# Binder changes against a TIGR04338 family metallohydrolase

The target is a TIGR04338 family metallohydrolase from Actinomycetes, or possibly one domain of it.

Target sequence: MSETDTGRGAFYAAEALVHNLFERNGASGATGSVTGASGATTVAGTTLTLPPEAKFASVESIARYVDEVIAMRSVQDTFPRAAQPLTVRARKGFRAAEYRRSADAAEPGEIAIPHRGAGSWALRELVVLHEIAHHLDDTGGAPHDAGFAETLITLVGLVLGPEASFVYRVILTDSGAVRR

Starting minibinder: DDDDEPLPVVFLDDDDDDDDDAVYAFAQGREITRRAFRRLLARGLEVVDSFSFEADGRTYRRAFLRRRR

The two are predicted to dock like this:
């Protein structure tokens, strides 16, 4: 139980591969994507097109998105923890986004979003979904264990659809972040 | 027996576009036109959940379609 750092590193490395697939130039063909969807890609012998991924330029937009995702009927029906309040705040510095859970059910969970002071700033939808998945995860154990990975895969499937959940499952499984 | 699996759709925010053959949304793993989306609704699908949010200077709309009972 005391050795969770190796699993965290493998999880983040696998997640970065997923993020890169979404970030692929959707216009690698001559005609580019109008919706921002990726071009066709092949993952584990399956050819698919990934849906568009939003990018947020304000903490306020992220807070609204978080409220909307938690309120989705499918999310409420799937995750008992969707009934727990969840808030969003700005976090100073260049650290990653972070989720904190209160042991007191009367206190909301909290997502801290990195805020950049200068120039243009954007945070990916997939990063926000990662933190929402921490809030929804009720499996216990380490923050980036197989229970969390299953929670994230399910959430991504509900919000972005089956192409996204398939890619997450394949890549997380191949990395050892998901058992089996 | 397919009523428990909603079809996700992501829309472009395009208030003034009345070109039915322009790309309008992403659904079923591909970009679709407004005309194609109307065909989905005509098959007896209805919107059962939806939300909007702003990102990257755009309004995104996500919706979920399911067969009407």
């Amino acid at each position: 139980m005391s050795e969770t750092d190796t699993g965290r590193g493998a999880f983040y490395a696998a997640e970065a591969l997923v993020h890169n697939l979404f970030e692929r130039n959707g216009a690698s063909g001559a005609t580019g994507s109008v919706t921002g969807a990726s071009g066709a890609t092949t993952v584990a012998g399956t050819t698919l097109t990934l849906p568009p991924e939003a990018k947020f330029a304000s903490v306020e937009s992220i807070a609204r998105y978080v409220d909307e995702v938690i309120a989705m009927r499918s999310v409420q029906d799937t995750f008992p923890r969707a009934a727990q309040p969840l808030t969003v705040r700005a976090r100073k510095g260049f650290r990653a986004a972070e989720y904190r859970r209160s042991a007191d059910a009367a206190e909301p969970g909290e997502i801290a979003i990195p805020h950049r002071g200068a120039g243009s700033w954007a945070l990916r939808e997939l990063v926000v979904l990662h933190e929402i998945a921490h809030h929804l995860d009720d499996t216990g154990g380490a923050p980036h264990d197989a229970g969390f990975a299953e929670t994230l895969i399910t959430l991504v499937g509900l919000v972005l659809g089956p192409e996204a959940s398939f890619v997450y499952r394949v890549i997380l499984t191949d990395s050892g972040a998901v058992r089996r | 027996d397919d009523d428990d699996e909603p079809l996700p759709v992501v829309f472009l925010d395009d208030d003034d576009d009345d070109d039915d053959d322009a790309v309008y949304a992403f659904a079923q793993g591909r970009e679709i036109t407004r005309r194609a989306f109307r065909r989905l609704l005509a098959r007896g699908l209805e919107v059962v959940d939806s939300f909007s949010f702003e990102a990257d200077g755009r309004t995104y709309r996500r919706a979920f379609l399911r067969r009407r009972r």

All structures and outcomes here are computed predictions, and none has been checked by experiment.

## D56→Y and R62→I

This mutant is predicted to bind worse than the starting design, which serves as the first baseline. The binder's D56 sits in a loop, resting against target K55 and sharing a backbone hydrogen bond with it, while R62 on strand 5 forms a salt bridge with target E125. The mutant has no reliable docked structure, so its contacts are unknown. Isoleucine cannot pair with a carboxylate, which makes the lost salt bridge a plausible cause, although the bulky tyrosine may contribute. Neither change is kept.

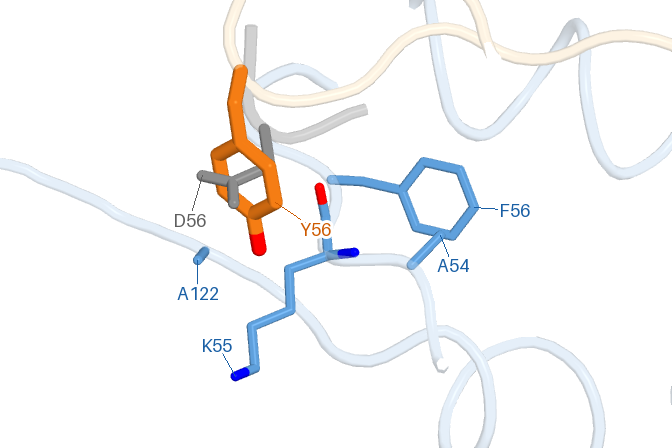
D56→Y, overlaid on the baseline pose near target A54, K55, F56 and A122, with the old side chain gray, the new one orange and target residues blue. Only one of the repeated predictions is pictured each time, with dashes for its possible hydrogen bonds; some don't hold up in repeat predictions, and the text doesn't count them.

## E31→R and F53→E

Together these changes are expected to reduce affinity. In the baseline, E31 on strand 3 hydrogen bonds to the target's S33–T35 stretch, and F53 on strand 4 lies against target A54, F56 and Y65. The mutant cannot be placed with confidence. Arginine lacks the hydrogen bond acceptors of E31, and glutamate would bring a charge into the largely nonpolar site of F53. Either could account for the result, and the baseline stands.

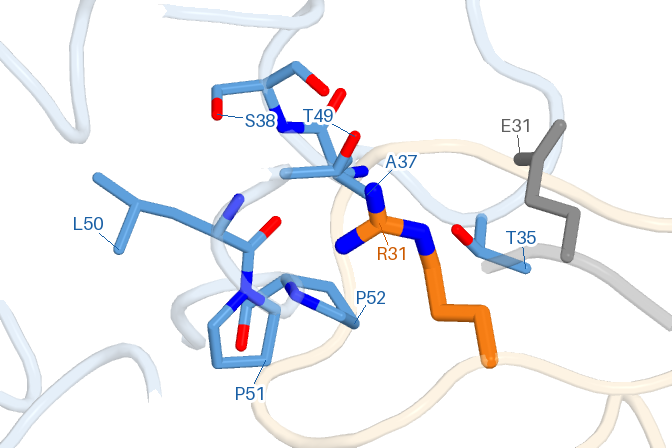
E31→R, superimposed on the baseline pose beside target T35, A37, S38 and T49–P52.

## D56→N and F64→P

Predicted binding is essentially unchanged. The binder's N56 keeps the backbone hydrogen bond to target K55, though it no longer packs against that residue. On strand 5, F64 rests on target M72, whereas proline only grazes it. Meanwhile the binder's D49 picks up contacts with M72 and R73, which may offset the loss. Neither the charge at 56 nor the ring at 64 seems essential, but with no gain the mutant is not adopted.

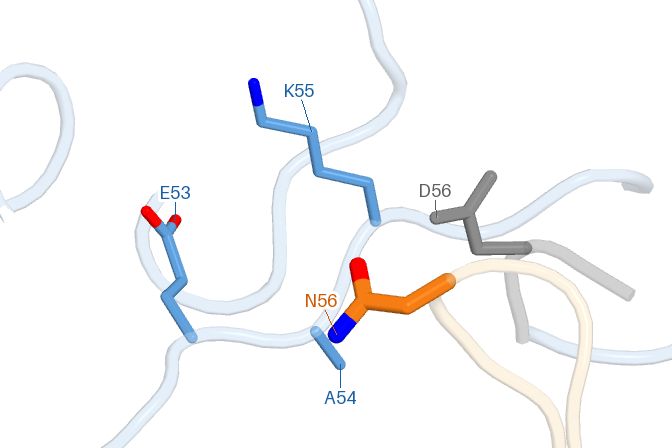
D56→N next to target E53, A54 and K55.

## A25→L and G29→D

This pair is predicted to be harmful. The binder's A25, on strand 2, has only a glancing contact with target T35, and G29, in the following loop, makes a backbone hydrogen bond to target E163. No dependable pose emerges for the mutant. Glycine allows backbone angles that other residues resist, so the loop may accept a side chain poorly, and aspartate would also put a negative charge near E163. The effect of leucine cannot be separated out, and both changes are dropped.

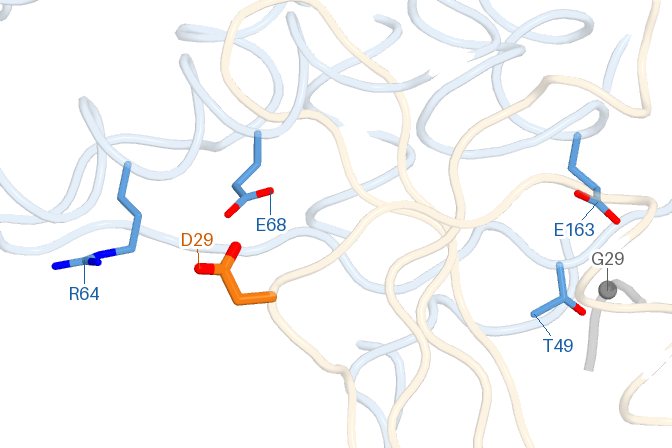
G29→D, laid onto the baseline pose with target T49, R64, E68 and E163.

## D56→E and Y60→V

These changes are predicted to be strongly advantageous. The binder's E56 retains both the backbone hydrogen bond and the packing that D56 has with target K55. On strand 5, Y60 leans on target A54, while V60 makes no consistent contact. Elsewhere, binder P6 gains contact with target S74, and P8 with V159. Binder V23 leaves target V34, and E31 loses its packing and backbone hydrogen bond with T35.

The local contacts do not explain so large a gain. Valine favors β-strands and may steady the sheet, and the longer glutamate may suit the neighboring lysine, but neither is tested alone. This mutant becomes the baseline.

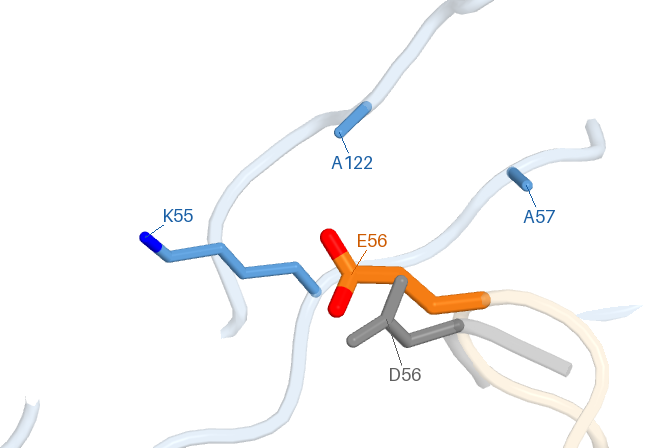
D56→E with target K55, A57 and A122.

## F51→I and F53→L

Predicted binding is sharply reduced. Both residues lie on the binder's strand 4. I51 still reaches target Y65, E68 and M72, as F51 does, but L53 keeps only Y65 and loses A54 and F56. The binder shifts, giving up the contacts of P6 with target S74 and of P8 with V159 and L160, while D49 gains a hydrogen bond to S74. Smaller aliphatic side chains probably cover this surface less well than flat rings, so hydrophobicity alone appears insufficient. Both phenylalanines stay.

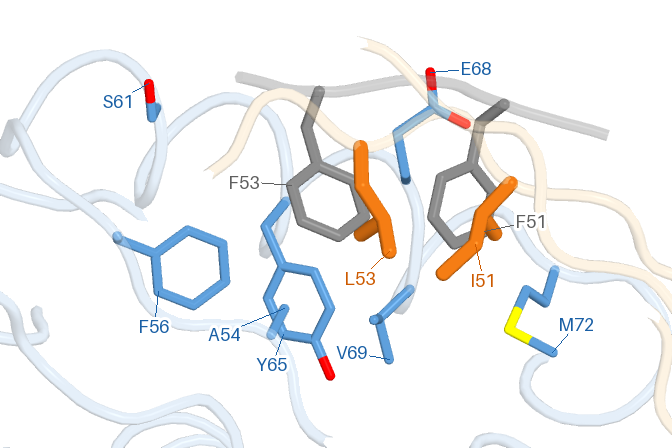
F51→I and F53→L among target A54, F56, S61, Y65, E68, V69 and M72.

## F26→L and G29→S

The mutant is predicted to bind much worse. F26 on strand 2 covers the target's T49–P52 loop, but in the shifted pose L26 merely brushes P162 and E163. S29 lies against target P51 and lacks the hydrogen bond that G29 makes to E163. Binder P6 and P8 again lose their contacts with S74, V159 and L160, although D49 adds hydrogen bonds to S74. Replacing the glycine may reshape the loop and displace this side of the binder, but the leucine's share is unknown. The baseline is retained.

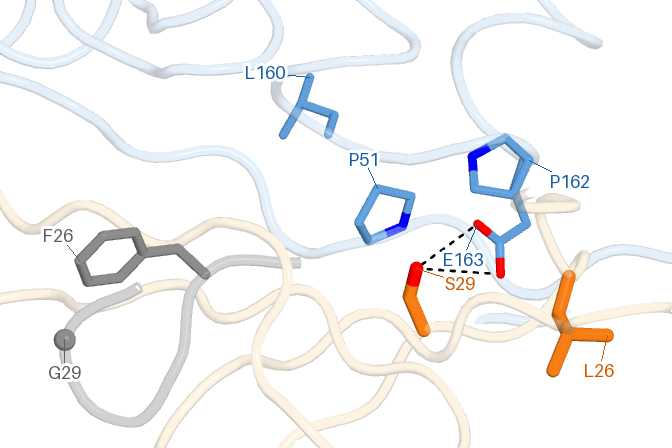
F26→L and G29→S near target P51, L160, P162 and E163, with the baseline binder laid onto the mutant's pose.

## Q28→K and F51→D

A large reduction in affinity is expected from this pair. The binder's loop residue Q28 hardly contacts target E163, whereas F51 sits against Y65, E68 and M72. The mutant yields no trustworthy complex. Aspartate would remove a broad nonpolar surface and set a negative charge beside target E68, making it the likelier cause, though the lysine is not tested separately. Neither is carried forward.

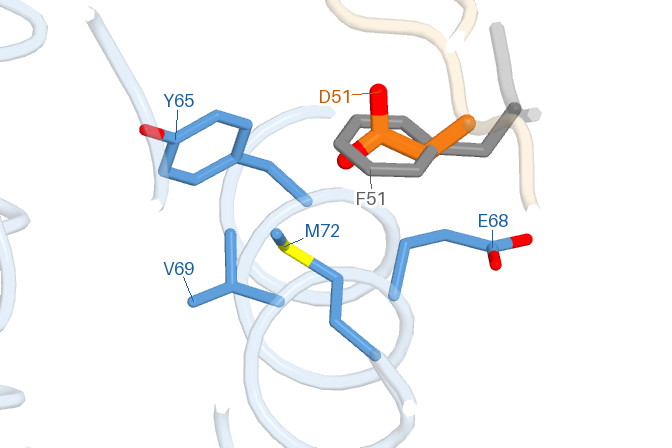
F51→D, overlaid on the baseline pose with target Y65, E68, V69 and M72.

## S52→K and F53→M

These strand 4 changes are predicted to be very damaging. S52 makes a backbone hydrogen bond to target R64, but K52 loses it and only skims E68. M53 keeps target A54 and Y65 while missing F56. The pose moves, separating binder F26 from target T49 and L50, and P6 from S74. Like leucine, methionine may be a poor substitute for a ring between F56 and Y65, and lysine could be repelled by R64. The baseline keeps S52 and F53.

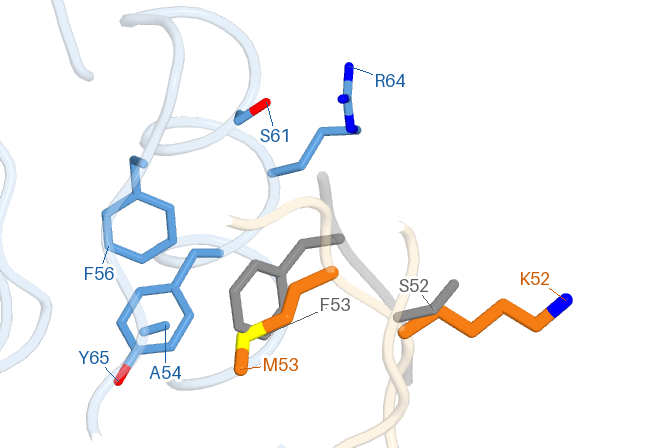
S52→K and F53→M beside target A54, F56, S61, R64 and Y65.

## P8→V and F26→I

This combination is predicted to be tolerated, with about the same outcome as the baseline. On strand 1, P8 rests on target V159, L160 and G161, whereas V8 only lightly meets L160–P162. I26 trades the target's T49–P52 loop for G36.

The binder settles into a different pose. Its E5 reaches target P162, F51 reaches V159, and G29 pairs with the backbone of S38 in place of E163. The P6 contact with S74 and the D49 hydrogen bond to R73 disappear. The new contacts may compensate, suggesting that a ring at 26 is not indispensable. The mutant offers no advantage and is set aside.

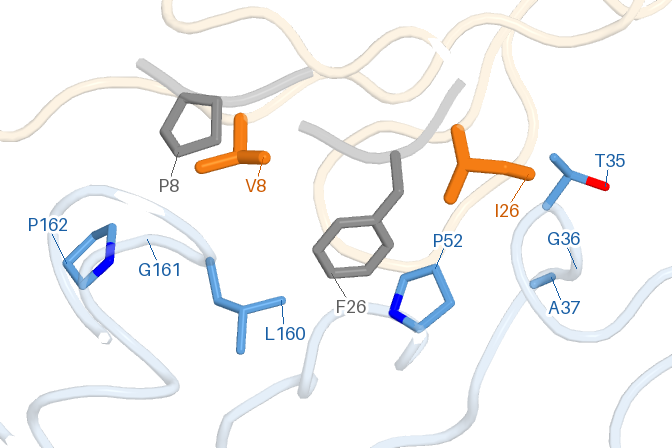
P8→V and F26→I with target T35–A37, P52 and L160–P162.

## Q28→R and E56→L

Predicted binding is greatly reduced by these loop changes. In the baseline, binder Q28 is only marginally in touch with target E163, and E56 lies against K55 with a backbone hydrogen bond to it. The mutant's placement is too uncertain to give contacts. Aspartate, asparagine and glutamate all fit at 56, while the tyrosine and leucine mutants fare worse, suggesting a preference for polar residues there. However, both mutants with a positive charge at 28 also fare poorly, so the cause is unresolved. Both changes are discarded.

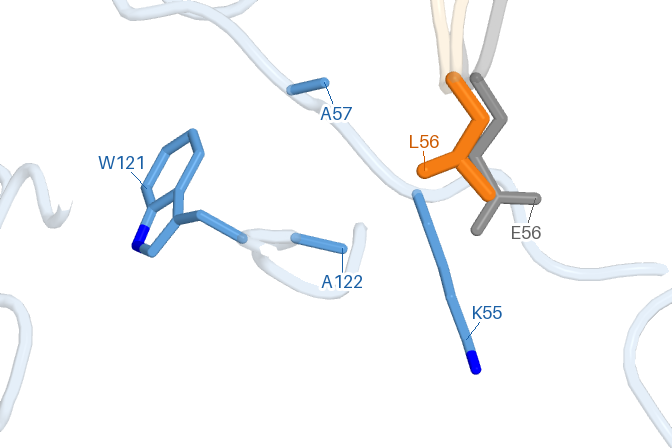
E56→L near target K55, A57, W121 and A122.

## D49→L and R67→F

This mutant is predicted to bind far worse. D49 on strand 4 contacts target M72 and hydrogen bonds to the backbone of R73, while R67 on strand 5 has no lasting contact with the target. No convincing pose is found. Leucine has no side-chain group that can hydrogen bond, which may matter beside R73. Phenylalanine at 67 could instead act through the binder's own fold. The baseline remains.

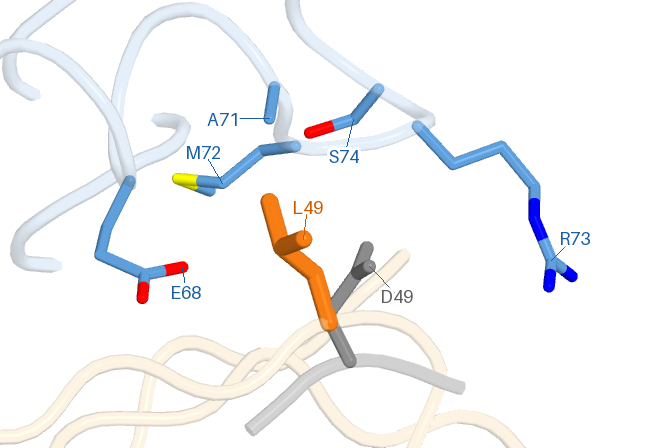
D49→L, superimposed on the baseline pose by target E68 and A71–S74.

## F53→Y and E54→Q

These changes are expected to reduce affinity, though less severely than those in the leucine and methionine mutants at 53. The binder's Y53 keeps target A54, F56 and Y65, and Q54, also on strand 4, keeps the backbone hydrogen bond to S61. The only contact lost is between binder P8 and target V159, so the contacts explain little. The added hydroxyl may fit poorly, or the charge of E54 may be useful near target R64. Neither change is kept.

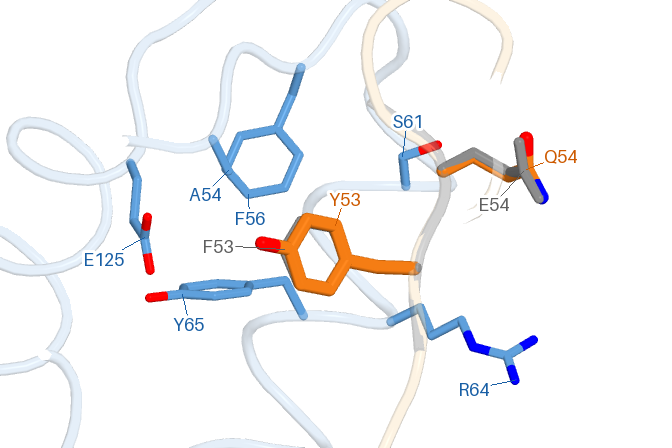
F53→Y and E54→Q with target A54, F56, S61, R64, Y65 and E125.

## F51→L and R62→E

The pair is predicted to be highly harmful. The baseline uses F51 against target Y65, E68 and M72, and R62 in the salt bridge with E125. The mutant has no well-defined binding pose. Glutamate would turn that attraction into repulsion, and leucine removes the ring from the target's helix face. Both explanations agree with the other mutants at these positions, and F51 and R62 stay.

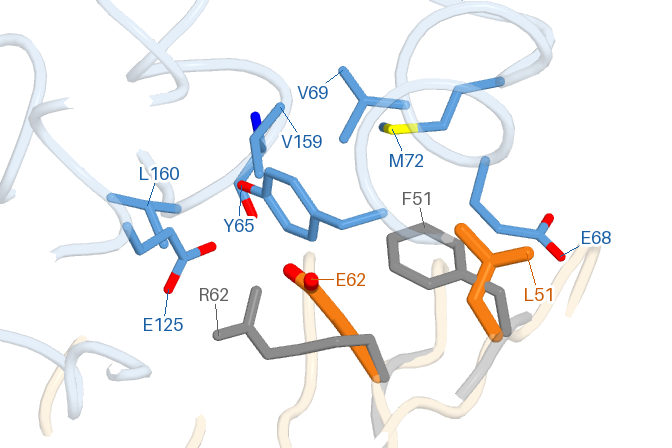
F51→L and R62→E, laid onto the baseline pose with target Y65, E68, V69, M72, E125, V159 and L160.

## V10→T and D49→E

Predicted binding is improved. On strand 1, T10 rests on target P52 just as the similarly shaped V10 does. The binder's E49 preserves the contact with target M72 and the hydrogen bond to the R73 backbone, while P6 loses its contact with S74. The contacts offer no clear reason for the gain. Glutamate's extra reach may ease the hydrogen bond, which leucine's side chain cannot make, but threonine could also be responsible. Both changes enter the baseline.

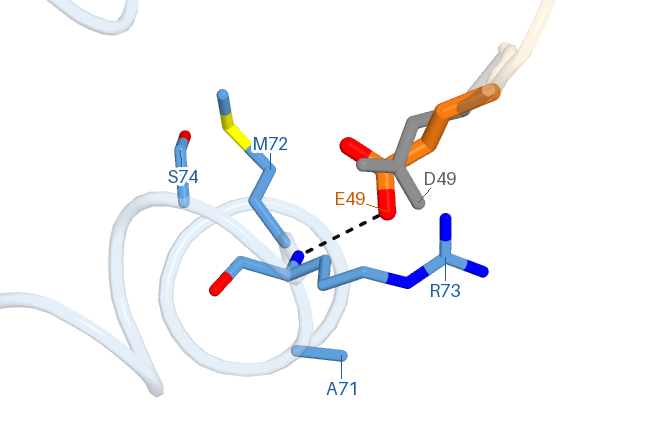
D49→E beside target A71, M72, R73 and S74.

## The resulting design

The best design carries V10→T, D49→E, D56→E and Y60→V. It is predicted to bind far better than the starting design, and its interface is modelled with confidence.

Final sequence: DDDDEPLPVTFLDDDDDDDDDAVYAFAQGREITRRAFRRLLARGLEVVESFSFEAEGRTVRRAFLRRRR

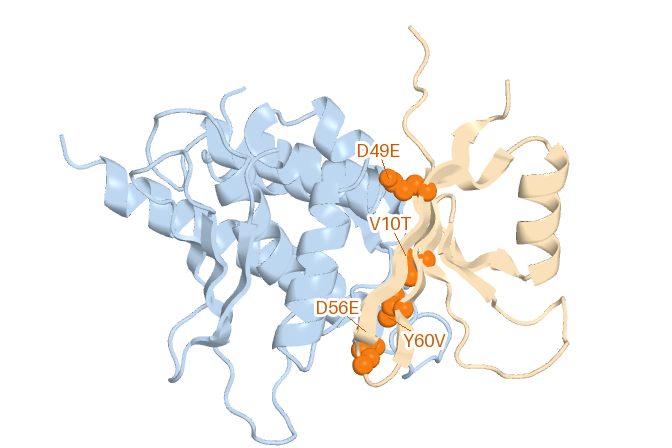
The whole final complex, with the target pale blue, the binder pale orange and the side chains that differ from the start as orange spheres.

## What the predictions favor

The predictions favor an interface centered on the binder's strand 4, with F51 against target E68 and M72, and F53 against A54, F56 and Y65. Every mutant that replaces either phenylalanine fares worse. Around them, binder S52, E54 and E56 make backbone hydrogen bonds to target R64, S61 and K55. An acidic residue at binder position 49 suits target R73, a polar one at 56 suits K55, and arginine at 62 pairs with E125. Position 60 needs no target contact, and valine serves well there.

On the other side, binder P8 meets target L160 and G161, T10 and L12 meet P52, F26 covers T49–P52, and G29 hydrogen bonds to E163. Glycine is favored at 29, whereas positions 8, 26 and 64 show some latitude. Binder R66 lies close to the like-charged target R73, and changing it remains untested.

The predictions argue against aliphatic or acidic residues at binder positions 51 and 53, large hydrophobic ones at 49 and 56, a side chain at 29, and loss of the positive charge at 62. A positive charge at 28 or 52 is also suspect. Because all changes come in pairs, each of these preferences is an inference.